# Reading a nanobody interface with Immunity protein 63

The target is an Immunity protein 63 domain-containing protein from Eubacteriales, possibly a single domain of it: MEVKILETDELKNEMECQINSVLPDLSLNNINFSIGTDNSPEGIYIYMQNDMYHYVITEKGKVCIHRQINTEEEVLWIILNEILFQVALDYAIQNRIPGKDFRRKLFEKEIELFSKFGVNFGRRKDEEINEILKRRPYNDK

The starting nanobody is: EVQLVESGGGVVQPGGSLRLSCVASRIISSKNVMAWYRQTPGNQRDWLATIFPSGNIVYADSVKGRFTVSRDNAKNTVYLQMNSLRPEDTALYYCRDDEDKYWGQGTLVTVSS

Predicted structure:
């Protein structure tokens, strides 16, 4: 497979296309596809610069996270984590089971949503959730 | 090169049942993620269910309660038991694991009167 680094606008369009082909109603409006630096508005920034993708989070006038990303697949993973959590949270709120840990419905829905995008995304999310549960097991009360 | 082979498809009446098999040319263990997908012409493949190394099994809402995934490690086989079949379940069915690079040929399920 050839490696192709997309300009920021092309990356945005590609991510929207891939995401909406699986879940048509999702929006990426909470992500700024532009350069983020100190004193940028607080938020999440994804952009291409110097043949590399960048993931930046700003908070209170400062860059708090800056990751360099080599692949569209990892960009997609990051974007999905930003947008699918809220989808799963809304589901869990609407399907709460009294007397059961709220996270049961949340985690189940997250794994389902990521699995729709591929076996490896599903696996990665399941592994993350299992690590969380090792540290903080379900508490049904 | 095909590493997983789907079989067990056929023609069945609405409300009927079929069991699909996914047989591996390599050893499948409980450490593998195994998933089922289906596809109709002109559409992307739809995820149906996944069984994880943890033993967790997750199903798409459209098949929850009707389809069951199981694994027989001694036979290098994963199964999809499909009950209460509907015309909209008509599709080409595929299995995948976390090591596959390519889709196989699939197995065709047709649900019609």
């Amino acid at each position: 497979m050839e490696v192709k680094i997309l300009e920021t606008d092309e990356l945005k369009n590609e991510m929207e296309c891939q995401i909406n082909s699986v879940l048509p109603d999702l929006s990426l409006n909470n992500i700024n596809f532009s350069i983020g630096t100190d004193n940028s508005p607080e938020g999440i920034y994804i952009y291409m610069q110097n043949d590399m993708y960048h993931y930046v989070i700003t908070e209170k006038g400062k860059v708090c996270i800056h990751r360099q990303i080599n692949t569209e697949e990892e960009v997609l993973w990051i974007i999905l984590n930003e947008i699918l959590f809220q989808v799963a949270l809304d589901y869990a709120i609407q399907n709460r089971i009294p007397g059961k840990d709220f996270r049961r419905k949340l985690f189940e829905k997250e794994i389902e949503l990521f699995s729709k995008f591929g076996v490896n995304f599903g696996r990665r999310k399941d592994e993350e959730i299992n690590e969380i549960l090792k540290r903080r097991p379900y508490n049904d009360k | 090169e095909v590493q997983l082979v789907e079989s067990g498809g056929g023609v069945v009446q609405p409300g009927g049942s079929l069991r699909l098999s996914c047989v591996a040319s390599r050893i499948i263990s409980s450490k593998n993620v195994m998933a089922w997908y289906r596809q109709t012409p002109g559409n992307q493949r739809d995820w149906l269910a996944t069984i994880f190394p943890s033993g967790n099994i997750v199903y798409a809402d459209s098949v929850k309660g009707r389809f069951t995934v199981s694994r027989d490690n001694a036979k290098n086989t994963v199964y999809l038991q499909m009950n209460s079949l509907r015309p909209e379940d008509t599709a080409l069915y595929y299995c995948r694991d976390d090591e596959d690079k390519y889709w196989g040929q699939g197995t065709l399920v047709t649900v019609s009167s």

The site is mostly helical. At the start, the binder's CDR1 and CDR3 meet target Arg123, CDR2 lies against target Ile111 and Asp126, and framework residues touch target Ser115 and Val119. Numbering runs sequentially along each chain, with no antibody scheme. All structures and binding changes here come from computation, and none has been measured.

## CDR2 and its surroundings

Binder Phe52 packs against target Ile111, Gly122, Arg123 and Asp126. What does p.Phe52Ser do?

It is predicted to diminish binding relative to the start. No reliable pose emerges, probably because serine is too small and polar to replace the ring.

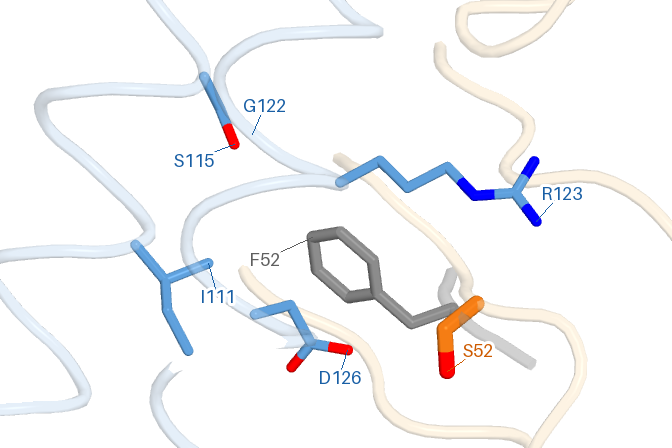
p.Phe52Ser is overlaid on the earlier pose near target Ile111 and Arg123, with the old side chain gray, the new one orange and target residues blue. Here and below, any dashes link polar atoms that lie close in one sampled model; only those that persist from model to model count as bonds in the text.

What if the same ring gives way to methionine, in p.Phe52Met?

Predicted binding is essentially unchanged. Met52 keeps target Ile111, Gly122 and Asp126 but misses Arg123. Binder Ser54 gains a hydrogen bond to target Asp126 while some framework packing disappears, so gains and losses may cancel. The start remains the best design so far.

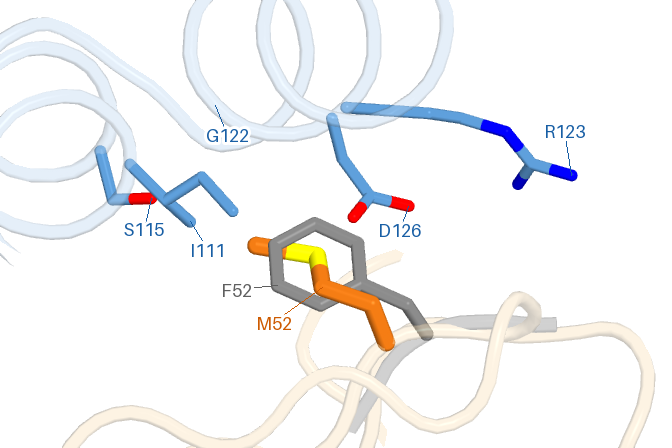
p.Phe52Met is shown with target Ile111, Gly122, Arg123 and Asp126.

Binder Thr50 only grazes target Ser115. How does p.Thr50Ser fare?

This mutant is predicted to boost binding greatly and becomes the best design so far. Ser50 still just grazes Ser115, but binder Ser54 now hydrogen-bonds to target Asp126. Removing a methyl group may let CDR2 settle, although contacts alone hardly explain so large a gain.

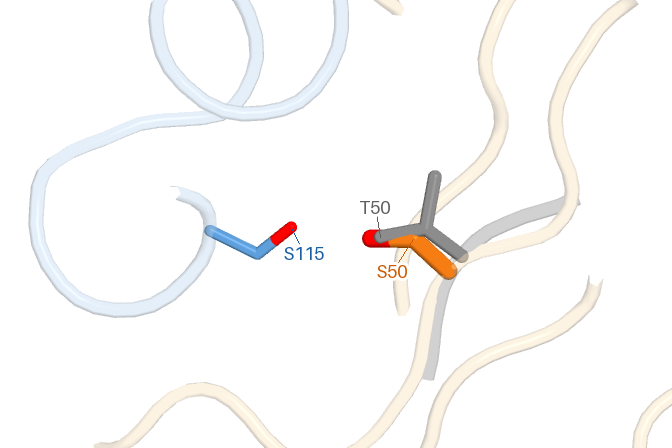
p.Thr50Ser is shown beside target Ser115.

Binder Ser54 holds that bond, while Asn32 and Tyr59 brush target Arg123 and Glu112, respectively. What follows from p.Asn32Pro/p.Ser54Glu/p.Tyr59Ile?

Predicted binding falls sharply against the Ser50 design, and the pose becomes uncertain. Glutamate could repel target Asp126 and proline could distort CDR1, but no mutation can be singled out.

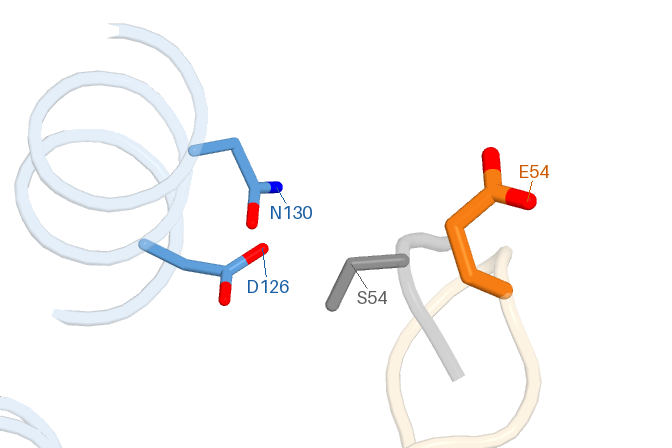
p.Ser54Glu is shown near target Asp126 and Asn130.

With Ser50 in place, binder Phe52 still covers target Ile111, Gly122, Arg123 and Asp126. What does p.Phe52Met do here?

Now it is predicted to diminish binding strongly. The pose shifts, Met52 keeps only target Gly122 and Asp126, and binder Trp47 leaves target Glu112, Ser115 and Lys116. Methionine's fit apparently depends on its neighbors.

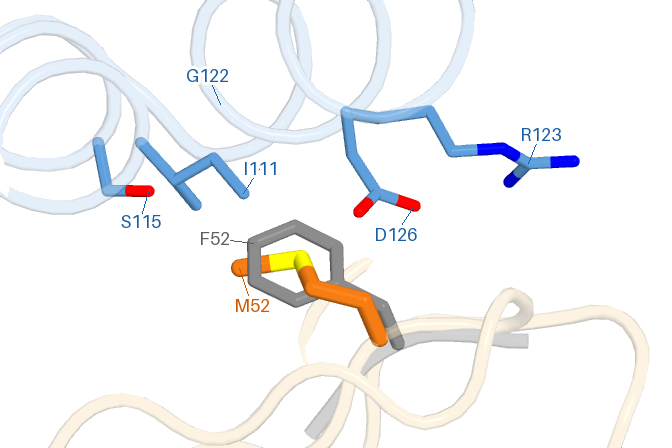
p.Phe52Met is shown among target Ile111, Ser115, Gly122 and Asp126.

Binder Ser50 and Pro53 lightly touch target Ser115 and Arg123, respectively, and Glu99 has no stable contact. What about p.Ser50Thr/p.Pro53Ser/p.Glu99Tyr?

A large loss of binding is predicted. Neither Ser53 nor Tyr99 engages the target steadily. Hydrogen bonds vanish from the binder's Lys31 backbone to target Arg123, and from binder Ser54 and Asn56 to target Asp126. Restoring threonine plausibly contributes, given the earlier result, but the other mutations may too.

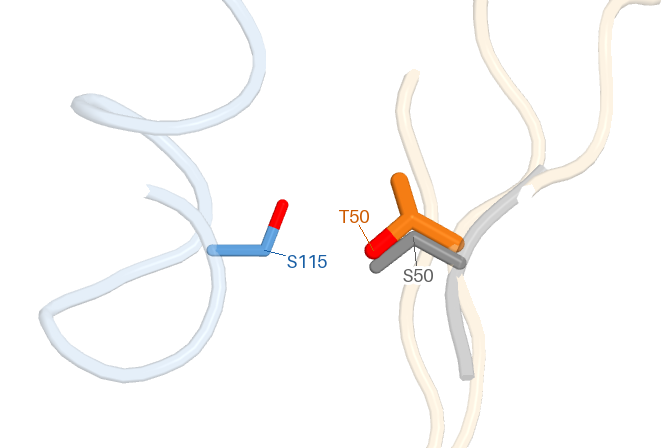
p.Ser50Thr is shown beside target Ser115.

## The loops around target Val119 and Arg123

Binder Asp98 forms a salt bridge with target Arg123. What is the effect of p.Asp98Gly?

Predicted binding holds about level, and the Ser50 design stays. Gly98 skims target Val119 and Asn120, and both the bridge and binder Lys31's backbone bond are gone. The bridge seems dispensable here, perhaps because pairing charges barely repays the cost of shedding their water.

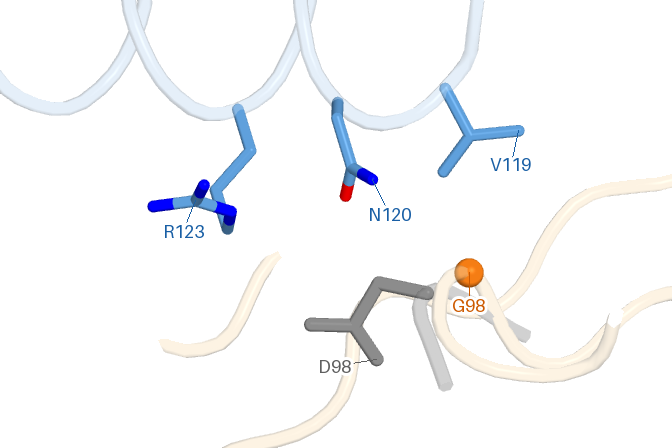
p.Asp98Gly is shown with target Val119, Asn120 and Arg123.

Binder Phe52 spans target Ile111 to Asp126 in the best design so far. How does p.Phe52Ser behave alongside Ser50?

The mutant is predicted to diminish binding severely, again without a dependable pose. Both serine results suggest that this position needs nonpolar bulk.

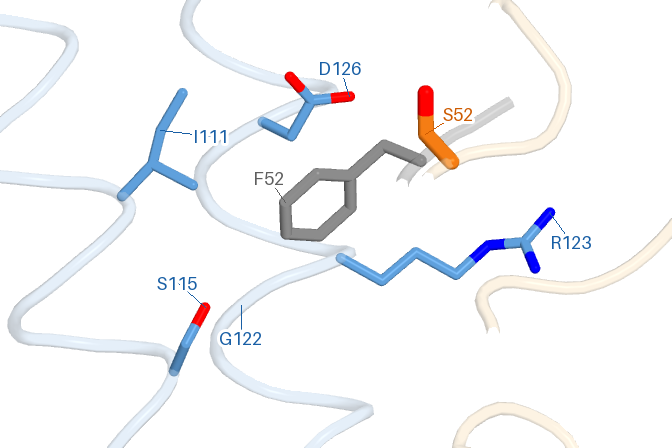
p.Phe52Ser is overlaid on the earlier pose near target Ile111, Gly122 and Arg123.

Binder Lys31 bonds through its backbone to target Arg123, Ser50 grazes target Ser115, and Asp97 grazes target Val119. What comes of p.Lys31Arg/p.Ser50Asn/p.Asp97Asn?

Together they are predicted to diminish binding. Arg31 retains the backbone bond, Asn50 hydrogen-bonds to Ser115, and Asn97 makes no lasting contact. These contacts leave the loss unexplained, and an added hydrogen bond evidently guarantees nothing.

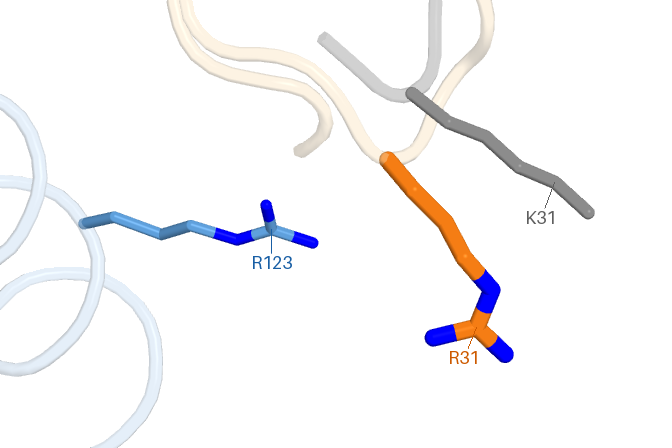
p.Lys31Arg is shown beside target Arg123.

Binder Val33 packs against target Val119 and Arg123. What does one more carbon do, in p.Val33Ile?

Predicted binding drops steeply. Ile33 keeps both partners and binder Glu99 gains a salt bridge to Arg123, but binder Trp47 loses target Glu112, Ser115 and Lys116. The extra bulk may lever the framework away.

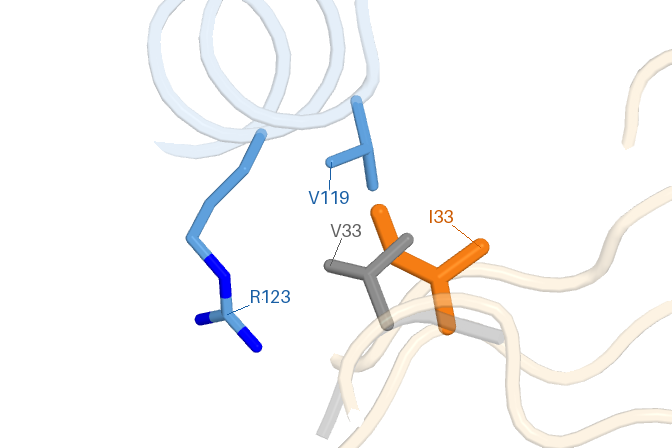
p.Val33Ile is shown with target Val119 and Arg123.

Binder Asp97 makes only glancing contact with target Val119. What happens with p.Asp97Ile?

It is predicted to boost binding, and joins Ser50 in the best design so far. Ile97 has no steady target contact, though binder Glu99 now packs against target Asn120. The benefit is probably indirect, perhaps through the shape of CDR3.

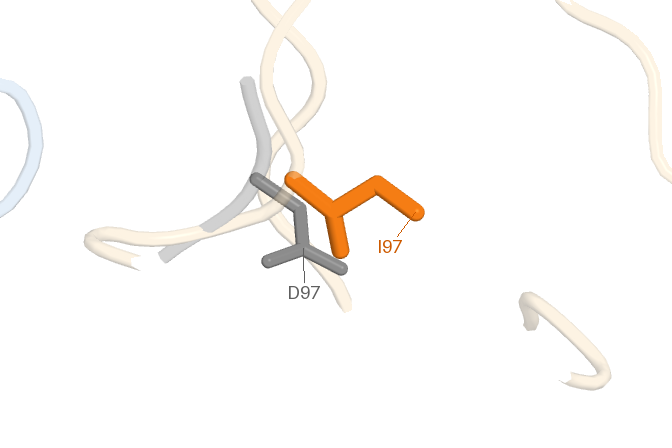
p.Asp97Ile is shown with no target residue close enough to draw.

## Across the helical face

Binder Val33 rests on target Val119 and Arg123, Phe52 on target Ile111, Gly122, Arg123 and Asp126, and Val58 on target Ile111. How does p.Val33Ala/p.Phe52Met/p.Val58Trp compare?

The combination is predicted to boost binding, so all three mutations carry forward. Ala33 keeps Arg123, and Met52 retains all the ring's partners. Trp58 spreads across target Phe107, Glu108, Ile111 and Ile129 and hydrogen-bonds to Asp126. Binder Ala35 meets target Val119, and Tyr37 bonds to the target's Ser115 backbone. Tryptophan suits such a broad, largely hydrophobic patch, and its smaller neighbors may make room, but their contributions cannot be separated.

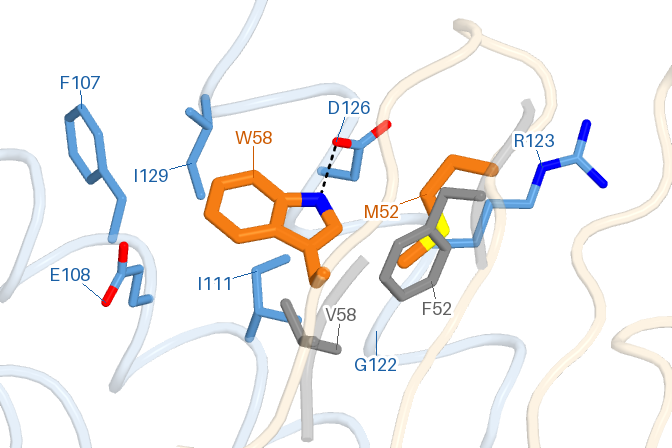
p.Phe52Met/p.Val58Trp is shown with target Phe107, Ile111, Asp126 and Ile129.

Binder Asp98 now packs against target Val119, Asn120 and Arg123, still with its salt bridge. What does p.Asp98Leu bring?

Binding is predicted to diminish. Leu98 merely brushes Val119, and binder Lys31 loses its backbone bond. Glycine gave up the bridge and that bond harmlessly in an earlier design, so leucine's bulk or the lost packing may be what matters here.

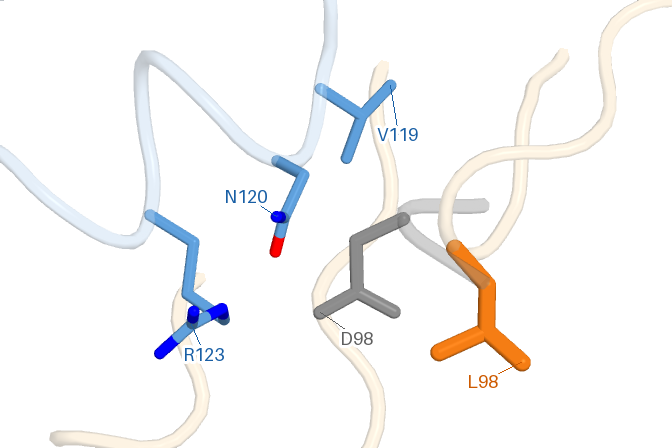
p.Asp98Leu is shown with target Val119, Asn120 and Arg123.

Binder Ser54 hydrogen-bonds to target Asp126. What changes with p.Ser54Thr?

Predicted binding barely moves, so serine stays. Thr54 preserves the bond and packs against target Asp126, Glu127 and Asn130. However, binder Met52 loses target Ile111 and binder Asn56 loses its bond to Asn130, which may offset the gain.

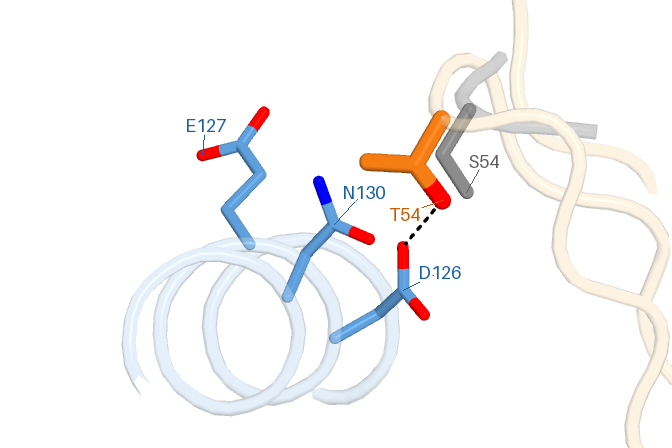
p.Ser54Thr is shown with target Asp126, Glu127 and Asn130.

Binder Pro53 packs against target Arg123, Asn56 bonds to target Asp126 and Asn130, and Trp58 covers the patch around target Phe107. What results from p.Pro53Arg/p.Asn56Tyr/p.Trp58Met?

This mutant is predicted to diminish binding greatly. Arg53 forms a salt bridge with target Glu127 but sits near the like charge of Arg123. Tyr56 makes only faint contacts, and Met58 reaches neither Phe107 nor Ile129. Repulsion, lost hydrogen bonds and reduced packing could each contribute.

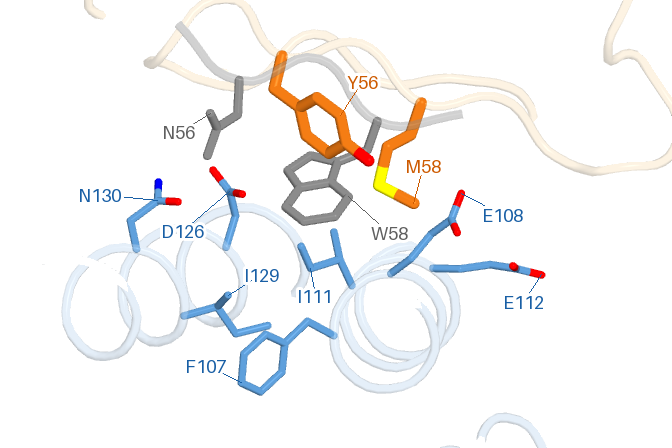
p.Asn56Tyr/p.Trp58Met is shown with target Phe107, Ile111, Asp126, Ile129 and Asn130.

## What the target wants

The best design overall carries p.Val33Ala/p.Thr50Ser/p.Phe52Met/p.Val58Trp/p.Asp97Ile. It has a confidently modelled interface and is predicted to bind far better than the start.

Its sequence is: EVQLVESGGGVVQPGGSLRLSCVASRIISSKNAMAWYRQTPGNQRDWLASIMPSGNIWYADSVKGRFTVSRDNAKNTVYLQMNSLRPEDTALYYCRIDEDKYWGQGTLVTVSS

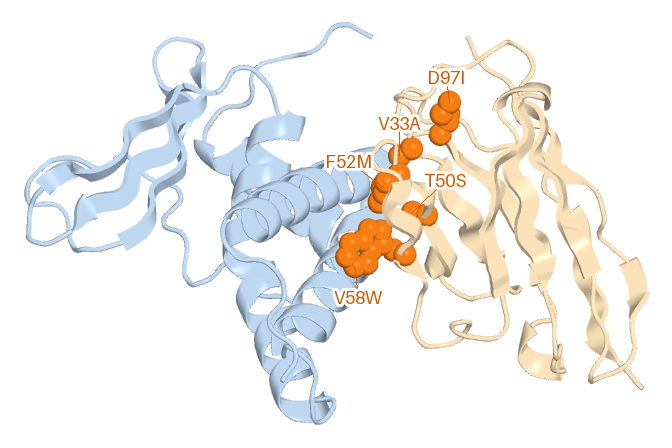
The final complex shows the target in pale blue and the binder in pale orange, with side chains that differ from the start as orange spheres.

The predictions favor broad nonpolar cover of target Phe107, Ile111, Gly122 and Ile129, supplied by binder Trp58 and Met52, with Trp47 seated against target Ile111, Glu112 and Ser115. Position 52 seems to need bulk, though methionine features in a gain only alongside Ala33 and Trp58. Small residues are favored at binder positions 33 and 50, and isoleucine over aspartate at 97.

At the polar edge, the models favor a small hydroxyl at binder position 54 and Asn56 bonding to target Asp126. Binder Lys31's backbone, Pro53 and Asp98 surround target Arg123, although the salt bridge was expendable in one setting.

The predictions argue against serine at binder position 52, isoleucine at 33, leucine at 98, and changes that pull Trp47 off the target, even when they add a salt bridge elsewhere.